The target was galactosyldiacylglycerol synthase from Betaproteobacteria.

Target sequence: MITLKDKSTNRWLGQISYAQLKFLNDELLAEHKDDQDYKIDRDALDTLKARGADLHLAAILDKAMGDKEEIAFYWIKS

Starting nanobody (VHH), numbered sequentially along the chain: EVQLVESGGGLVQPGGSLRLSCAASGFTFSIYYMSWVRQAPGKGLEWIGVIKTRGRTEYNPSLKSLVTISRDNSKNTLYLQMNSLRAEDTATYYCARAKILLDLSSLDGLDIWGQGTTVTVSS

In silico complex, binder last:
Amino acid sequence: MITLKDKSTNRWLGQISYAQLKFLNDELLAEHKDDQDYKIDRDALDTLKARGADLHLAAILDKAMGDKEEIAFYWIKS
Amino acid sequence: EVQLVESGGGLVQPGGSLRLSCAASGFTFSIYYMSWVRQAPGKGLEWIGVIKTRGRTEYNPSLKSLVTISRDNSKNTLYLQMNSLRAEDTATYYCARAKILLDLSSLDGLDIWGQGTTVTVSS
């Protein structure tokens, strides 16, 4: 399982599958090679949904973003 | 087959204007970010800007006053409007399909490129 955490607060955001992590990696260009960090804004999240983010992944990211213009998060194996 | 085909290049006088088009086929255009890049003779690639799926744009700050990127998702077409052209704007102009970019100015997120269209600014 993969755990997502907020980069600024280290809050637990949710757990995702390896398939959902692969989707994130395939759709987003990370800042650095082998980076486990992501930063997305509302436009990026809406585009991820349009390109096939499943409901579970979308719900985690929607809740994490809330009213903000963007979020930064990272993943760890759990 | 995924294709991007630029058109509208040519010779233009200094101070002139030109609109380039990029026709997209073989993919769902409306859900991809799209970008313009140029390469002057003997120079490296220069990122011009990116347009998001709903039309928001980000530009290279040094080019922002000269260019406008737009898209028509119903026609699968990306546009680059250029105004007040100068000799240094002579280049080959490429359209490219973009991933969702964490750094919107990155060339590394451009996965499909057109063949380019040449703009020459000369009296």

Every structure and binding outcome described here came from computation rather than experiment.

## Mutant 1: p.Leu102Val

The binder received p.Leu102Val in CDR3. The starting design, which served as the parent sequence, could not be placed reliably on the target, so the leucine's contacts were unknown. The predicted outcome for binding was essentially no change. The shorter hydrophobic side chain left the placement unresolved.

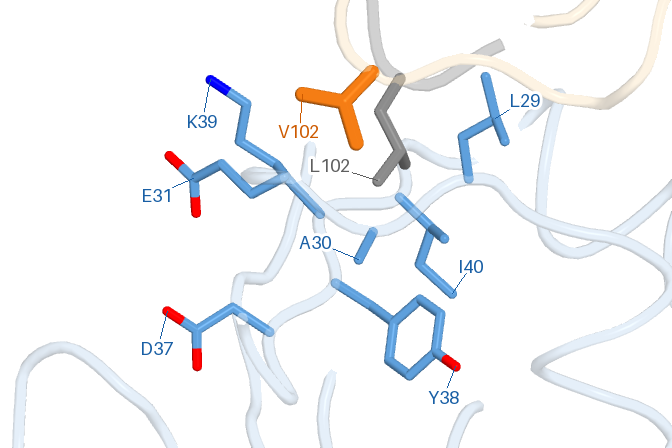
The p.Leu102Val site, with the old side chain gray, the new one orange, and target residues including Leu29, Tyr38 and Lys39 blue. The close-ups each come from a single predicted structure, whose polar contacts are dashed; a bond that most other predictions lack is treated as absent in the text.

## Mutant 2: p.Ser106Ile

In CDR3, p.Ser106Ile replaced a small polar residue of unknown contacts with a branched hydrophobic one. It had no appreciable effect on predicted binding to the target, and the pose stayed uncertain.

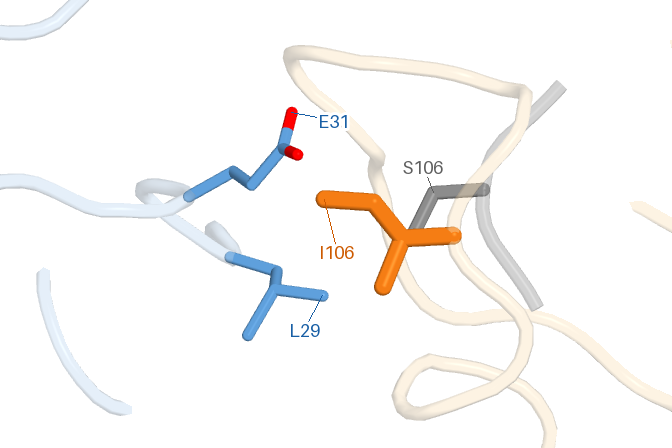
The p.Ser106Ile site with target Leu29 and Glu31.

## Mutant 3: p.Asp108Ala

The mutation p.Asp108Ala removed a CDR3 carboxylate with no established partner. It was neutral for predicted binding. Losing this negative charge was not enough to define a pose.

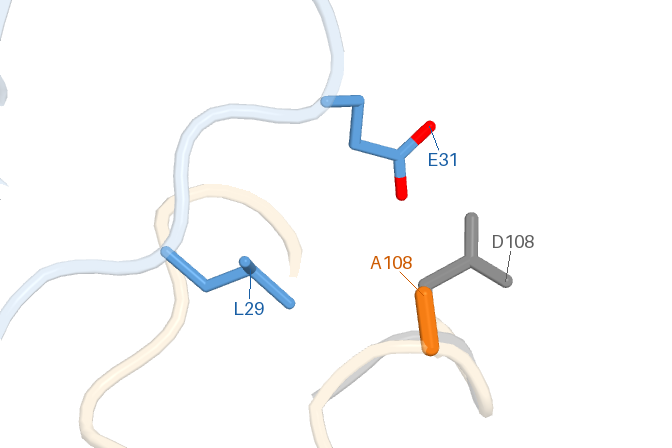
The p.Asp108Ala site with target Leu29 and Glu31.

## Mutant 4: p.Ile31Asn

A change was made in CDR1: p.Ile31Asn put an amide in place of a hydrocarbon side chain whose neighbors were uncertain. The computed outcome was no real change, and no dependable binding mode emerged.

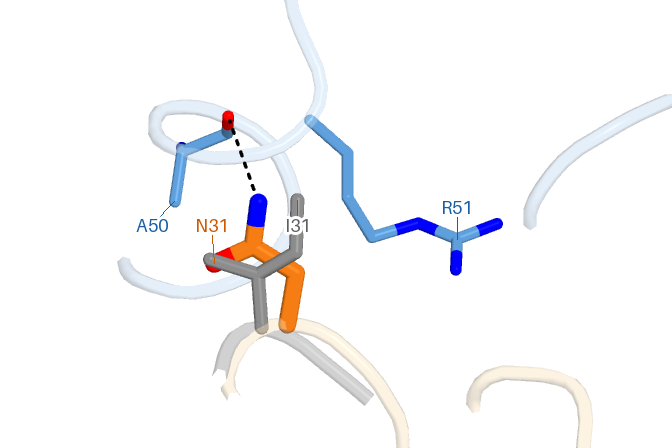
The p.Ile31Asn site with target Ala50 and Arg51.

## Mutant 5: p.Tyr33Lys

With p.Tyr33Lys, a CDR1 aromatic residue of undetermined contacts became a flexible, positively charged one. The predicted effect on target binding was unfavorable. The ring may have been useful, but neither model was reliable enough to show how.

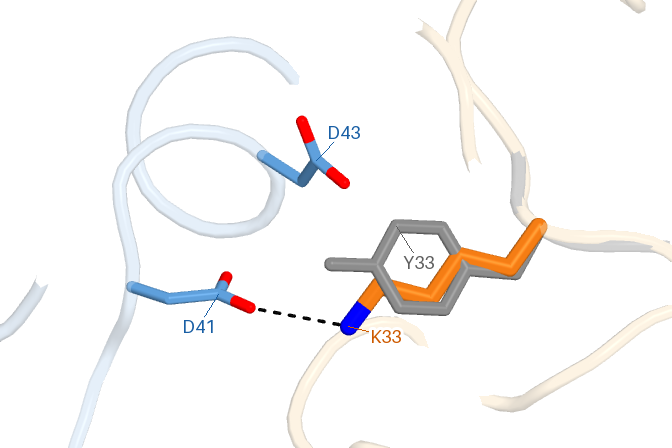
The p.Tyr33Lys site with target Asp41 and Asp43, the old binder superimposed on the new pose.

## Mutant 6: p.Asp108Trp

The mutation p.Asp108Trp exchanged the CDR3 aspartate, still without known partners, for a large aromatic residue. It was neutral for modelled binding, and the added bulk did not settle the nanobody's position.

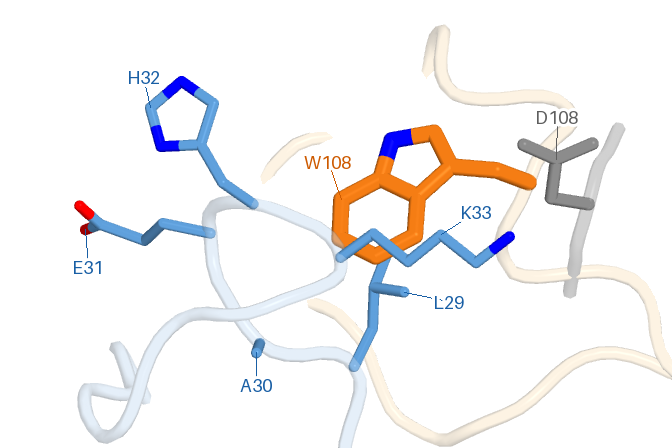
The p.Asp108Trp site with target residues Leu29 through Lys33.

## Mutant 7: p.Tyr33Ser

The binder received p.Tyr33Ser, which kept a hydroxyl but removed the ring of this unplaced CDR1 residue. The predicted outcome was a decline, again without a trustworthy pose. Since lysine and serine both fared worse, the aromatic surface probably mattered.

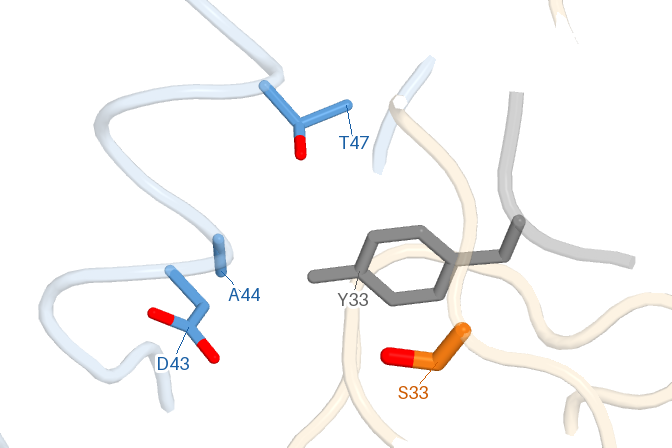
The p.Tyr33Ser site with target Asp43, Ala44 and Thr47.

## Mutant 8: p.Asp108Ser

In CDR3, p.Asp108Ser substituted a small, uncharged polar residue for the aspartate, whose contacts were unresolved. No effect on target binding was predicted, and the pose remained unclear. Alanine, tryptophan and serine thus behaved alike, suggesting a tolerant position in this parent sequence.

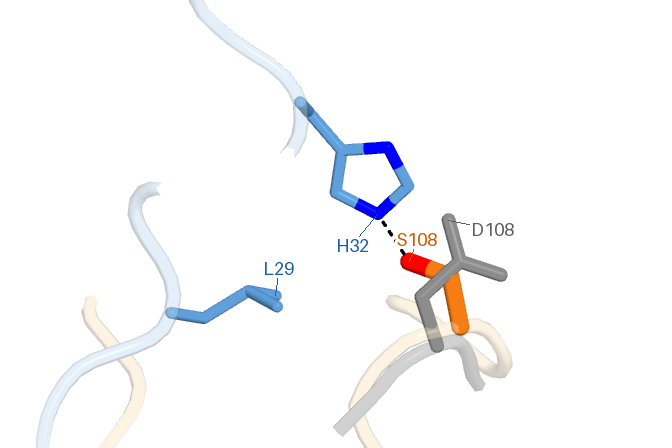
The p.Asp108Ser site with target Leu29 and His32.

## Mutant 9: p.Ser106Leu

The mutation p.Ser106Leu put a larger, nonpolar side chain at a CDR3 position with no assigned contacts. It was neutral for computed binding. Like isoleucine, leucine gave no well-defined complex.

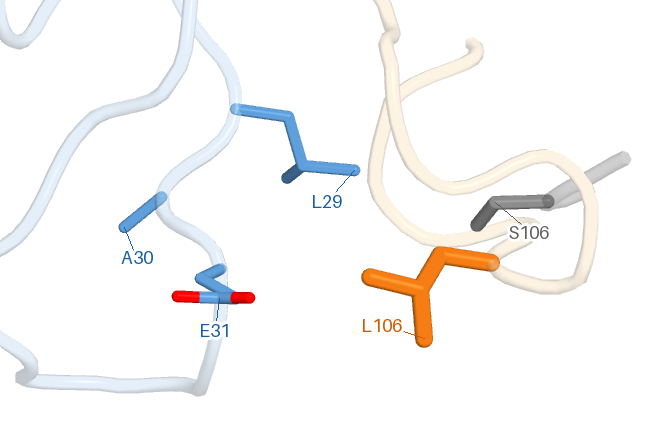
The p.Ser106Leu site with target Leu29, Ala30 and Glu31.

## Mutant 10: p.Ile31Asp

A negative charge entered CDR1 through p.Ile31Asp, where the isoleucine's partners were unknown. The outcome for predicted binding was a decline. No reliable contacts were available to explain it, but the similarly sized asparagine had been tolerated, which pointed to the charge as the likely cause.

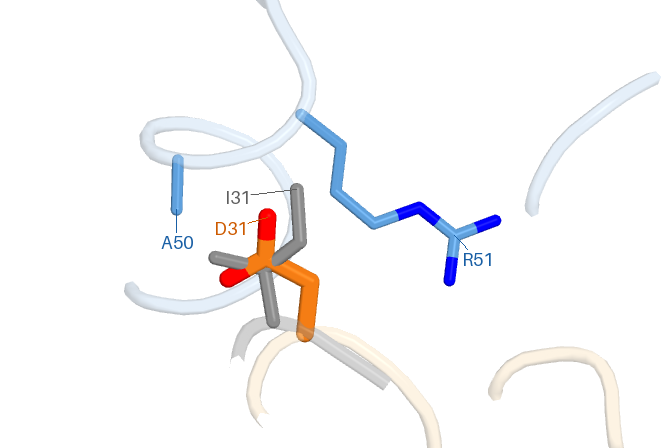
The p.Ile31Asp site with target Ala50 and Arg51.

## Mutant 11: p.Tyr32His

With p.Tyr32His, a CDR1 tyrosine of uncertain surroundings gave way to a smaller polar ring. Modelled binding to the target was about the same, and the binder's orientation remained undetermined.

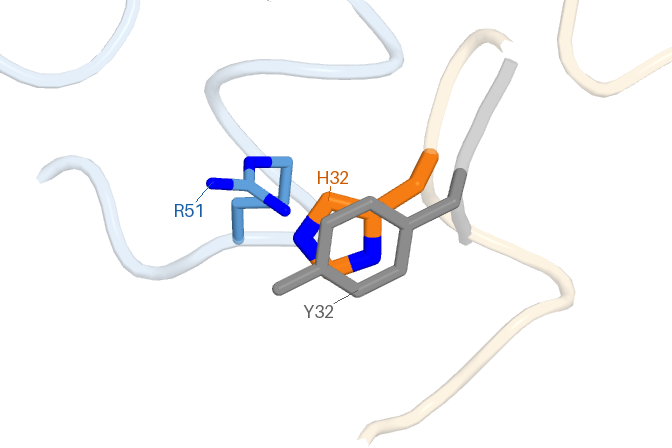
The p.Tyr32His site with target Arg51.

## Mutant 12: p.Arg54Asn

In CDR2, p.Arg54Asn replaced a long cationic side chain, which had no dependable contacts, with a short neutral amide. It was favorable for predicted binding, and this mutant became the parent sequence.

The complex now had a credible pose, in which binder Asn54 hydrogen-bonded to target Asp43, a helix residue. Arginine might seem the natural partner for aspartate, but the shorter amide may have fitted the available distance better, with less flexibility to lose.

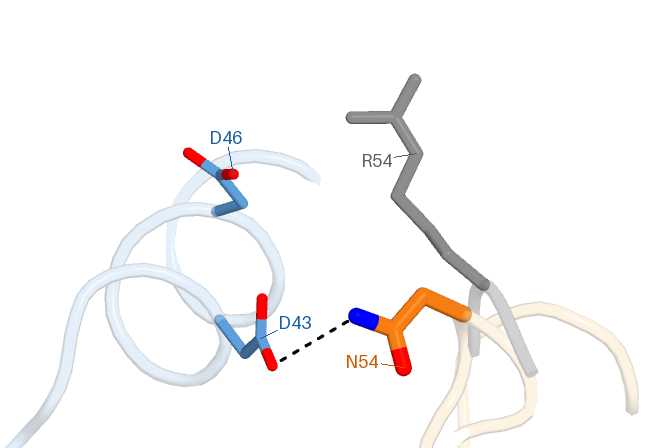
The p.Arg54Asn site with target Asp43 and Asp46.

## Mutant 13: p.Leu102Ser

The binder received p.Leu102Ser in CDR3, where the leucine lay against Lys39 in a target strand. The predicted outcome was no appreciable change, and the parent sequence was kept. Serine still touched Lys39, suggesting that this contact did not require a large hydrophobic side chain.

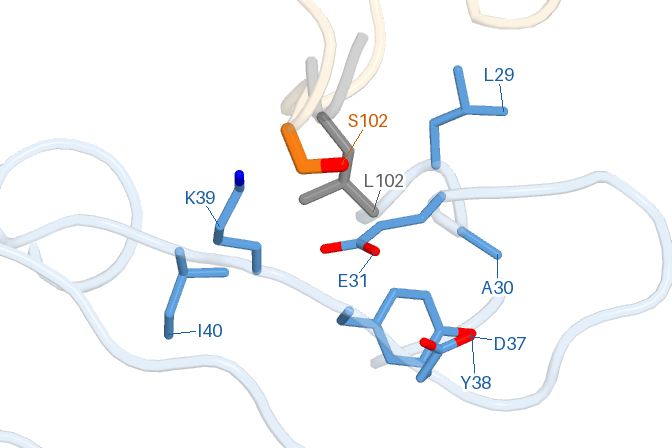
The p.Leu102Ser site with target residues including Leu29, Tyr38 and Lys39.

## Mutant 14: p.Ile100Asn

The mutation p.Ile100Asn made a hydrophobic CDR3 residue polar. The isoleucine had nestled against target Leu28, Ala44, Thr47 and Leu48, while its backbone hydrogen-bonded to the backbone of target Glu27 and Leu29. The predicted effect on target binding was strongly favorable, and the mutation joined p.Arg54Asn in the parent sequence.

The pose shifted. Binder Asn100 hydrogen-bonded to the backbone of target Asp26, Leu29 and Ala30 and rested against Leu28 and Leu29. Binder Tyr33 moved its packing from target Thr47 to Asp43, which also gained hydrogen bonds from binder Thr53 and the Asn54 backbone. Binder Leu102 left target Lys39.

An amide can both donate and accept hydrogen bonds, which plausibly suited the backbone groups available where the target's helix gave way to a loop. The wider rearrangement may also have contributed.

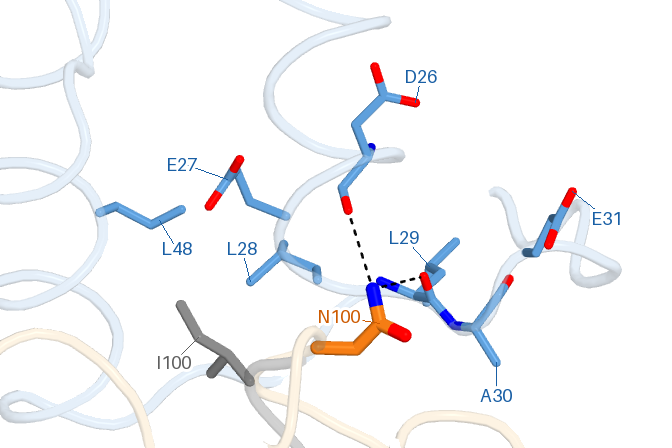
The p.Ile100Asn site with target residues Asp26 through Glu31 and Leu48.

## Mutant 15: p.Ala98Arg

In CDR3, p.Ala98Arg introduced a long, positively charged side chain where alanine had only grazed target Arg51. It was favorable for computed binding and was carried into the parent sequence.

Binder Arg98 also scarcely reached Arg51, so direct contact did not explain the gain. Elsewhere, binder Lys52 and Arg56 formed salt bridges with target Asp43. Binder Tyr33 and Thr53 lost their hydrogen bonds to that aspartate, and the tyrosine's packing returned to target Thr47. The arginine may have acted indirectly, by adjusting the loops or by making the binder more positive toward an acid-rich site.

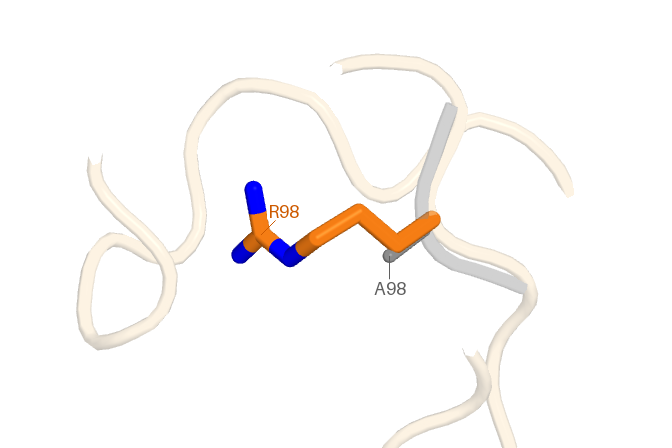
The p.Ala98Arg site, with no target residue near enough to be drawn.

## Mutant 16: p.Tyr32Gln

A change was made in CDR1: p.Tyr32Gln removed a ring that had leaned on target Arg51. The modelled outcome was essentially no change, and the mutation was not retained. Glutamine hydrogen-bonded to Arg51 instead, perhaps offsetting the lost packing.

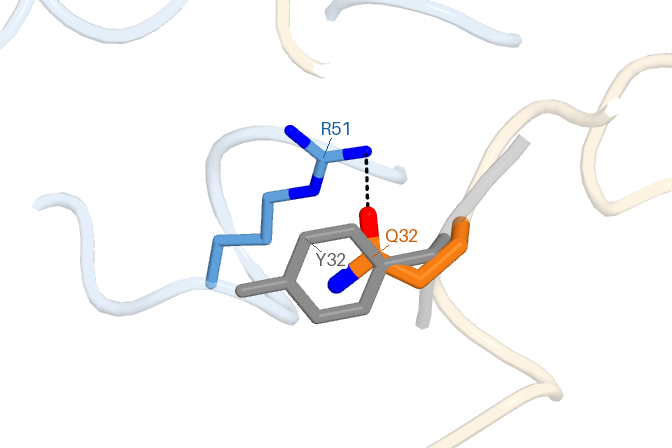
The p.Tyr32Gln site with target Arg51.

## Mutant 17: p.Asn100Gly

The mutation p.Asn100Gly removed a CDR3 side chain that, in this parent sequence, sat against target Leu29 and Ala30. Its predicted effect on target binding was unfavorable, so asparagine stayed.

Glycine made only marginal contact with target Glu27, Leu28 and Leu29. New hydrogen bonds joined the binder's Arg98 backbone to target Arg51 and its Leu101 backbone to that of target Leu28, but apparently did not compensate. With isoleucine and glycine both poorer than asparagine, the position seemed to favor a compact polar side chain over either hydrophobic bulk or empty space.

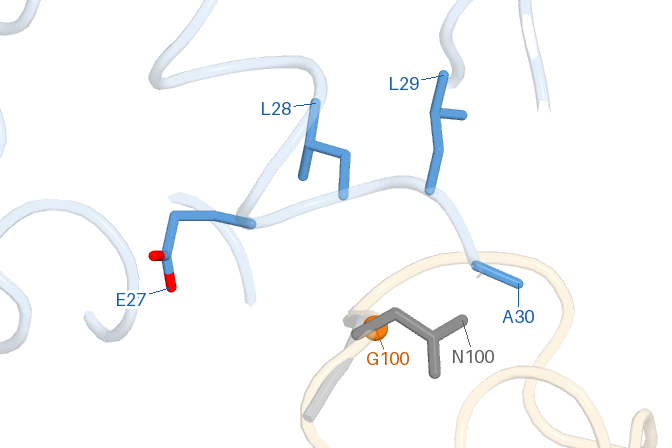
The p.Asn100Gly site with target Glu27, Leu28, Leu29 and Ala30.

## Mutant 18: p.Arg98Asp

In CDR3, p.Arg98Asp reversed the charge of a residue that had merely brushed target Arg51. It was strongly unfavorable for predicted binding, and arginine was retained.

Aspartate made similarly little contact, but nearby interactions disappeared. Binder Asn100 no longer lay against target Leu29 and Ala30, and binder Leu101 lost its main-chain hydrogen bond with target Glu27. Together with the alanine result, this suggested that position 98 acted through overall charge or the seating of CDR3.

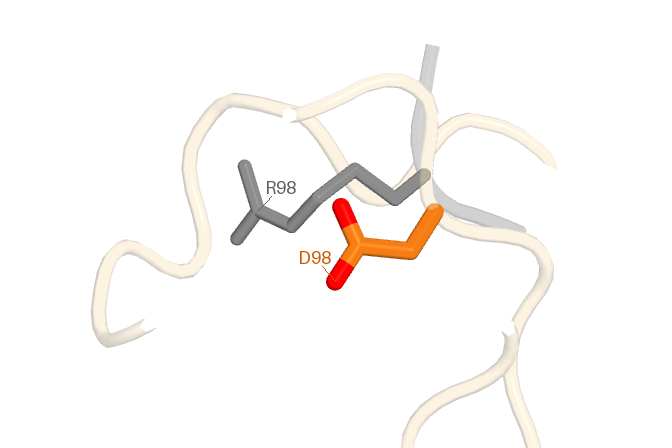
The p.Arg98Asp site, with no target residue within drawing range.

## What the predictions favored

The best design was mutant 15, carrying p.Arg54Asn, p.Ala98Arg and p.Ile100Asn. Its predicted binding was far better than that of the starting nanobody, and its interface was modelled with confidence.

Final sequence: EVQLVESGGGLVQPGGSLRLSCAASGFTFSIYYMSWVRQAPGKGLEWIGVIKTNGRTEYNPSLKSLVTISRDNSKNTLYLQMNSLRAEDTATYYCARRKNLLDLSSLDGLDIWGQGTTVTVSS

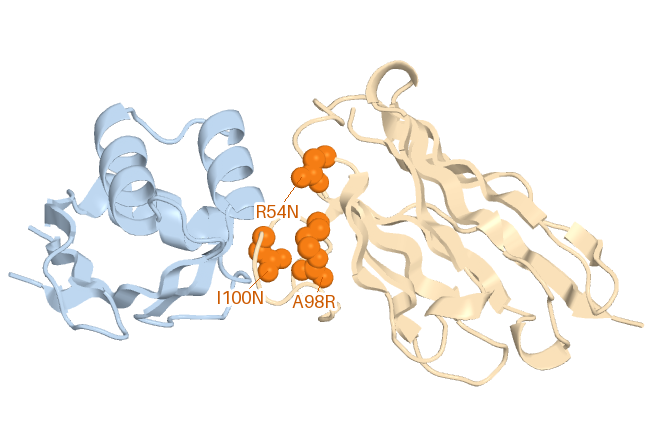
The whole final complex, with the target pale blue, the binder pale orange and the mutated side chains Asn54, Arg98 and Asn100 as orange spheres.

The predictions favored a CDR3 fitted along the target's helix-to-loop segment from Asp26 to Ala30, with a compact amide at binder position 100. Binder Leu101 supplied hydrophobic contact with target Leu28, Thr47 and Leu48, while the backbones of binder Leu101 and Leu102 paired with those of target Glu27 and Leu28. On either side, binder Lys99 hydrogen-bonded to the target's Asp26 backbone, and binder Asp103 formed a salt bridge with target Lys33.

In CDR2, the preferred model surrounded target Asp43 with a short hydrogen-bond donor, Asn54, and two cations, Lys52 and Arg56, the lysine also reaching target Asp41. In CDR1, it set aromatic Tyr33 against target Thr47, while Ile31 and Tyr32 met target Arg51 from positions that had tolerated neutral polar replacements.

Binder position 98 did best with arginine despite minimal direct contact. The predictions disfavored aspartate at binder positions 31 and 98, loss of the ring at 33, arginine at 54, and either isoleucine or glycine at 100.